Variants of an antibody Fv against a phage tail assembly protein

The target was a phage tail assembly protein from Bacillota: MNAHIADPNVLDARKPEDAPAADPNTEDQEDLILRFKKPYSFEGETYTEVDLSGLEDLSAADLCKVGKMVKKIDGVDPIAEMSLPYAIFMAARVTGKPLEFFQQLPAREAIKLKNLVAGFLYGGDGEE

The starting Fv, numbered sequentially along each chain, was: VH: QVQLVQSGAEVKKPGASVKVSCKASGYTFTSYYMHWVRQAPGQGLEWVGWIHRREDFTFYAQKFRGRVTMTRDTSISTAYMELSRLRSDDTAVYYCARNVRPSASPGDGFDPWGRGTLVTVSS VL: QAVLTQPPSVSGAPGQRVTISCTGSSSDDGLGEDVHWYQQLPGTAPKLLIYEDNKRPSGVPDRFSGSKSGTSASLAITGLQAEDEADYYCQSWFLTEHVIVFGGGTQLTVL

All structures and binding changes described here are computed predictions, not experimental observations.

1. Light p.His98Asn replaced a CDR-L3 histidine that hydrogen-bonded to the backbone of target Gly96 and lay against the Gly96–Lys97–Pro98 loop. In this mutant, the binder's predicted hold on the target was weaker, and the parent sequence was kept. No reliable binding geometry emerged, so reduced contact from the smaller side chain is only a possible explanation.

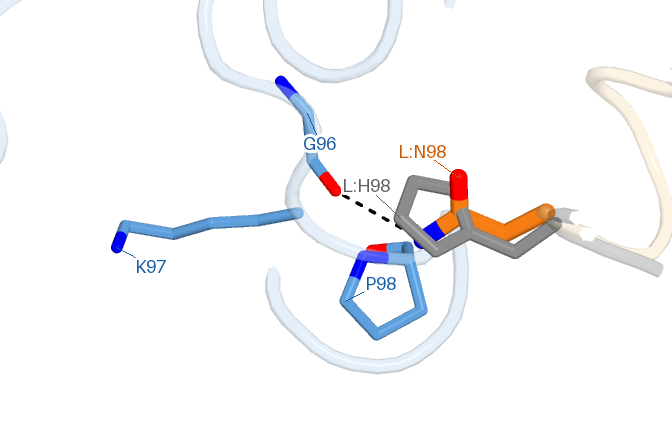
Light p.His98Asn, with the old side chain gray, the new one orange, and target Gly96, Lys97 and Pro98 blue. Only one of the repeated predictions is pictured each time, with dashes for its possible hydrogen bonds; the text follows the consensus of the predictions, so the two can differ.

2. Heavy p.Ala104Ile enlarged a CDR-H3 alanine that rested against target Asp57, Leu58 and Val94. The edit was expected to weaken binding and was dropped. The complex could not be modelled with confidence, but a branched side chain may have been too bulky for this spot.

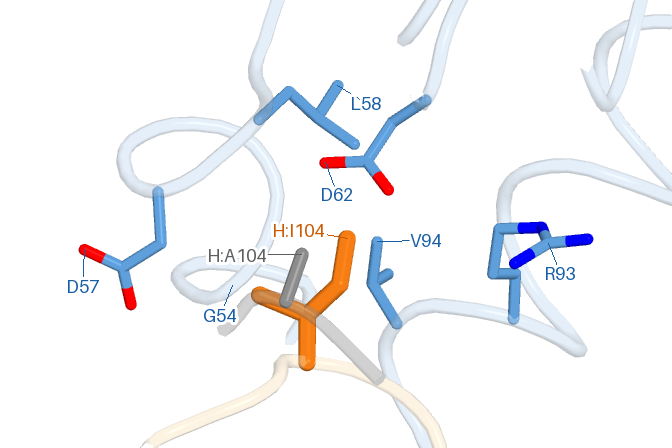
Heavy p.Ala104Ile, with target residues including Asp57, Leu58 and Val94.

3. Heavy p.Ser103Phe changed the neighbouring serine, which only grazed target Asp57. With this edit, the binder was predicted to bind more loosely, and serine stayed. The ring's position was uncertain; perhaps the loop had little room for it.

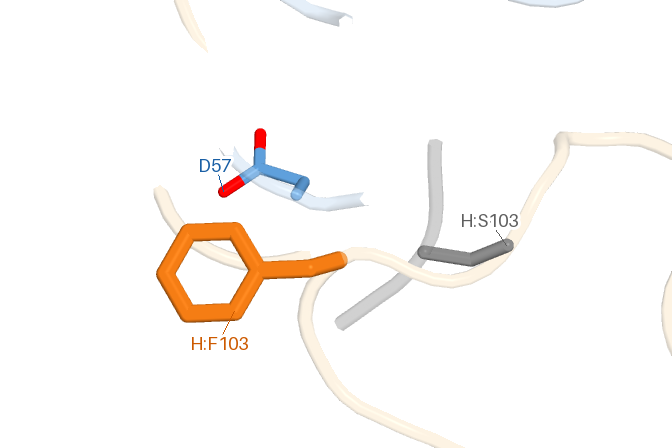
Heavy p.Ser103Phe, overlaid on the parent complex beside target Asp57.

4. Heavy p.Asp56Tyr altered a CDR-H2 aspartate that had no lasting contact with the target. Compared with the parent sequence, the mutant was expected to bind more weakly and was set aside. It gave no dependable structure, and the contacts did not explain the loss.

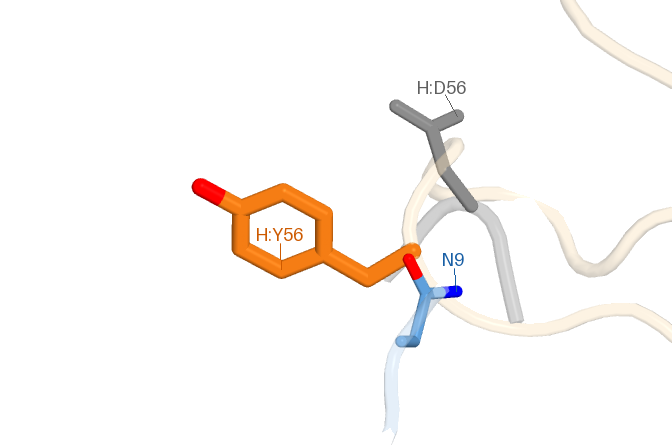
Heavy p.Asp56Tyr, overlaid on the parent complex with target Asn9.

5. Heavy p.Ala104Pro replaced the alanine lying against target Asp57, Leu58 and Val94. The proline form was predicted to grip the target more tightly and became the parent sequence. Proline met target Gly54, Asp57 and Val94, while heavy Ser105 gained a hydrogen bond to the backbone of target Arg93 and light Leu95 reached target Met69. The compact ring probably fitted where isoleucine did not, and its restricted backbone may have steadied CDR-H3.

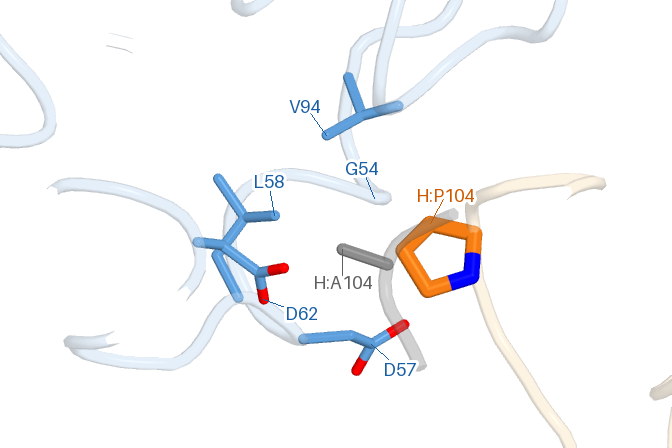
Heavy p.Ala104Pro, with target residues including Gly54, Asp57 and Val94.

6. Heavy p.Arg54Pro removed a CDR-H2 arginine that hydrogen-bonded to target Ser53. Once this edit was made, binding was expected to fall far below that of the parent sequence, so arginine was retained. No trustworthy arrangement was obtained. Proline cannot donate a hydrogen bond, and here its rigidity may also have distorted the loop.

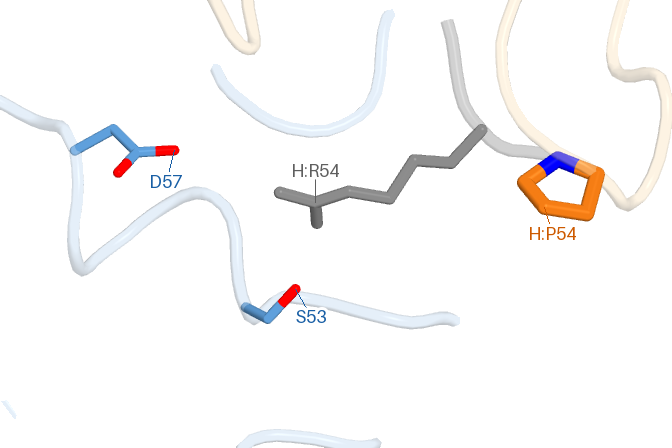
Heavy p.Arg54Pro, overlaid on the parent complex with target Ser53 and Asp57.

7. Light p.Glu33Gln neutralized a CDR-L1 glutamate that formed a salt bridge with target Arg93. In this mutant, the modelled hold on the target was weaker, and the edit was discarded. Glutamine found no consistent partner, and the binder shifted. Since the two side chains are similar in size, the charge was probably what mattered.

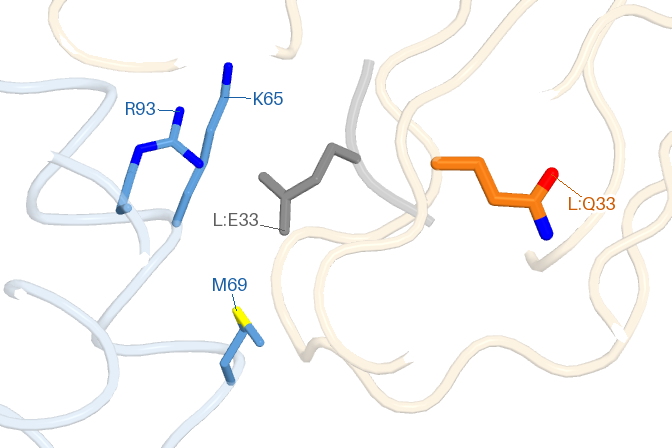
Light p.Glu33Gln, with target Lys65, Met69 and Arg93.

8. Light p.Asp28Leu replaced a CDR-L1 aspartate that just brushed target Lys72. The edit was expected to leave binding about as it was and was not adopted. Leucine lightly touched target Lys72 and Ile73, and light Asp29 gained contact with target Met69. The position seemed too peripheral for this change to count.

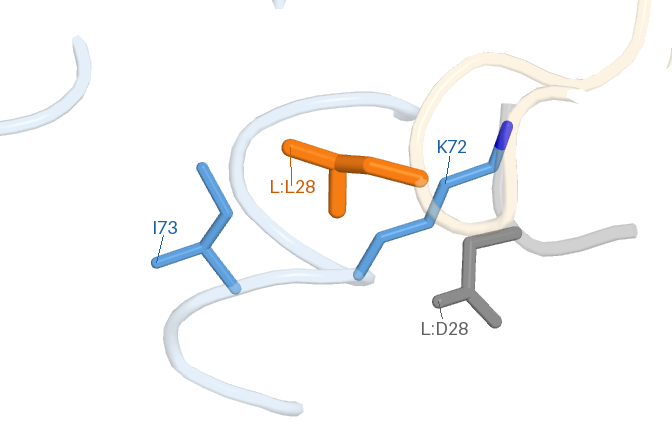
Light p.Asp28Leu, with target Lys72 and Ile73.

9. Light p.Gly32Asp added an acid in CDR-L1 where glycine had no regular target partner. With this edit, the binder was predicted to bind more tightly, and the mutant became the parent sequence. The aspartate formed a salt bridge with target Lys72, and light Glu33 settled against target Met69. The gain probably came from extending the match between an acidic loop and a basic helical surface.

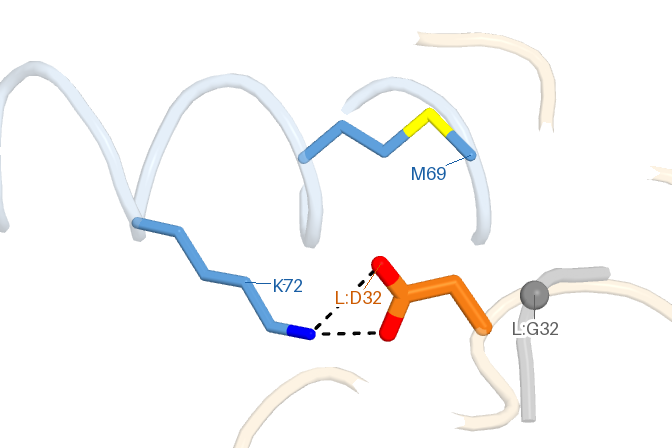
Light p.Gly32Asp, with the earlier binder overlaid on the mutant complex beside target Met69 and Lys72.

10. Light p.Ile100Leu exchanged a CDR-L3 isoleucine, which made no sustained target contact, for its isomer. The mutant was expected to bind more weakly than the parent sequence and was dropped. Leucine likewise lacked a partner, but heavy Phe57 lost contact with target Gly96, suggesting an indirect effect through packing within the antibody.

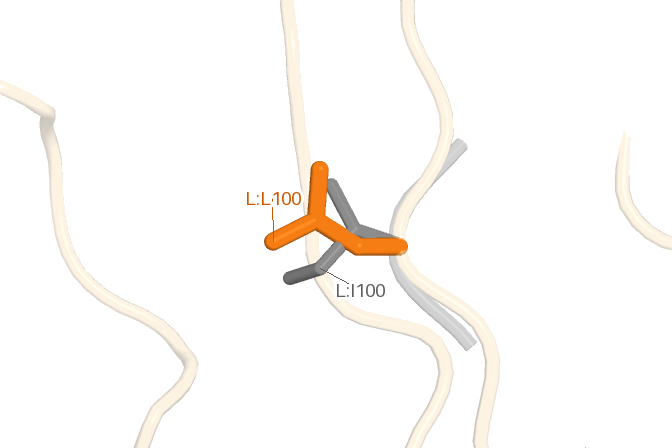
Light p.Ile100Leu, with no target residue near enough to be drawn.

11. Heavy p.Phe57Asp replaced a CDR-H2 ring that lay against target Gly96 and Lys97. The aspartate form was predicted to grip the target about as tightly, and the parent sequence stood. A salt bridge to target Lys97 appeared, plausibly offsetting the lost packing.

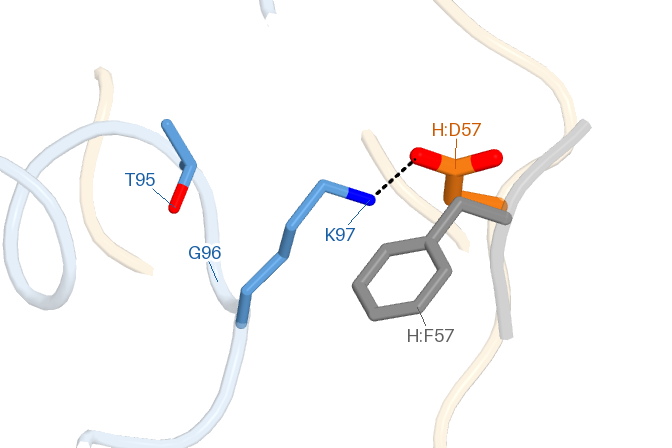
Heavy p.Phe57Asp, with target Thr95, Gly96 and Lys97.

12. Light p.His98Asn was made in the current parent sequence, where histidine still contacted target Gly96, Lys97 and Pro98 and hydrogen-bonded to the Gly96 backbone. Once this edit was included, binding was expected to increase, and it was carried forward. Asparagine kept the hydrogen bond and the Pro98 contact, while the binder shifted and heavy Phe59 also met target Pro98. The contrast with mutant 1 suggested that heavy p.Ala104Pro + light p.Gly32Asp made this fit accessible, although their separate roles were not tested.

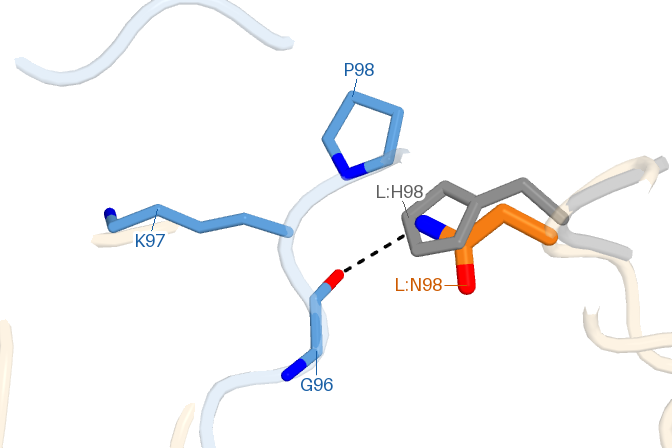
Light p.His98Asn, with the earlier binder overlaid on the mutant complex beside target Gly96, Lys97 and Pro98.

13. Light p.Asp32Trp replaced the aspartate paired with target Lys72. In this mutant, the computed hold on the target was far weaker, and aspartate stayed. Tryptophan made no stable contact, the binder moved, and light Leu31 came against target Lys72. The lost salt bridge probably contributed, perhaps compounded by the ring's bulk.

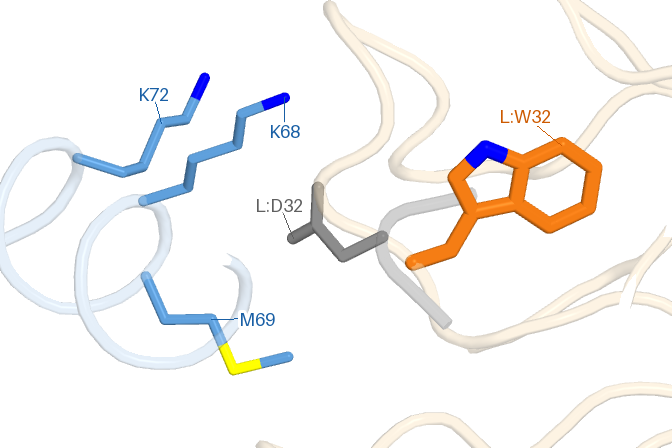
Light p.Asp32Trp, with target Lys68, Met69 and Lys72.

14. Heavy p.Asp56Trp changed the CDR-H2 aspartate that lacked a persistent target partner. The edit was expected to weaken binding and was not kept. Tryptophan reached target Lys15, and in the shifted complex light Asp32 gained a salt bridge with target Lys68. These contacts did not explain the loss, although the similar result with tyrosine hinted that the loop preferred a small or acidic residue.

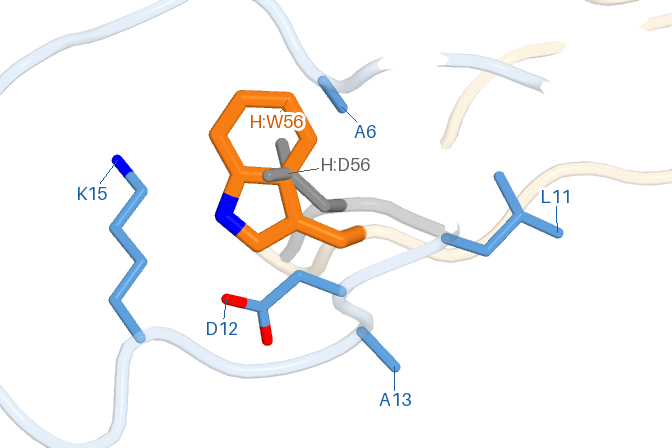
Heavy p.Asp56Trp, with target residues including Leu11, Asp12 and Lys15.

15. Light p.Leu95Trp enlarged a CDR-L3 leucine nestled among target Met69, Phe89, Arg93 and Leu99. The mutant was expected to bind far more weakly than the parent sequence and was rejected. Tryptophan traded target Leu99 for Val66, the binder shifted, and heavy Phe57 lost target Gly96. Light Asp28 gained a backbone hydrogen bond to target Lys72, and light Asp32 and Glu33 gained salt bridges to target Lys68 and Lys65, respectively. These additions apparently could not compensate for an oversized ring in a largely hydrophobic site.

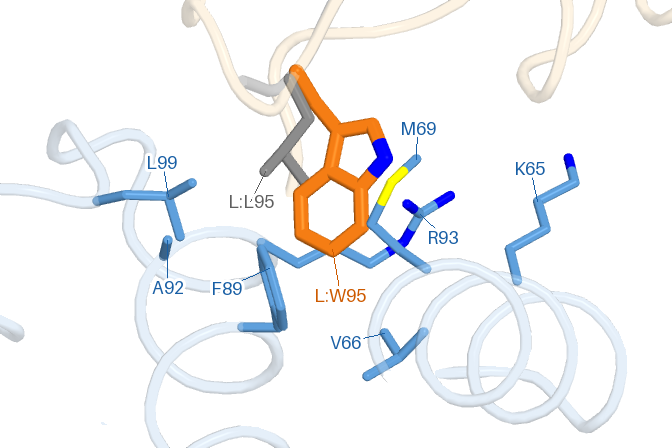
Light p.Leu95Trp, with target residues including Val66, Met69, Phe89, Arg93 and Leu99.

The best design, predicted to bind far better than the start, carried heavy p.Ala104Pro + light p.Gly32Asp + light p.His98Asn: VH: QVQLVQSGAEVKKPGASVKVSCKASGYTFTSYYMHWVRQAPGQGLEWVGWIHRREDFTFYAQKFRGRVTMTRDTSISTAYMELSRLRSDDTAVYYCARNVRPSPSPGDGFDPWGRGTLVTVSS VL: QAVLTQPPSVSGAPGQRVTISCTGSSSDDGLDEDVHWYQQLPGTAPKLLIYEDNKRPSGVPDRFSGSKSGTSASLAITGLQAEDEADYYCQSWFLTENVIVFGGGTQLTVL

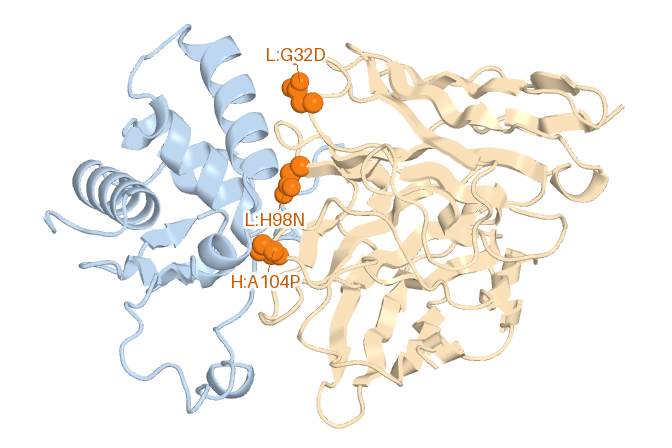
The whole final complex, with the target pale blue, the binder pale orange and the side chains that differ from the start as orange spheres.

The predictions favored acids at light positions 32, 33 and 34, facing target Lys72, Arg93 and Lys65, respectively, although position 34 was never varied. They also favored a medium-sized hydrophobic residue, light Leu95, against target Met69, Phe89 and Leu99, and a compact, rigid one, heavy Pro104, against target Gly54, Asp57 and Val94. In CDR-H2, heavy Arg54 supplied a hydrogen bond to target Ser53, beside the untested salt bridge from heavy Arg53 to target Asp57.

At the target's Gly96–Pro98 loop, the favored designs offered the backbone a hydrogen-bonding partner at light position 98, with asparagine preferred only in the presence of the other two retained edits. Heavy position 57 accepted either aromatic packing or a salt bridge. The predictions argued against removing the paired light-chain acids, placing proline at heavy position 54, changing light Ile100 to leucine, or adding bulky side chains at heavy positions 56, 103 and 104 or light positions 32 and 95.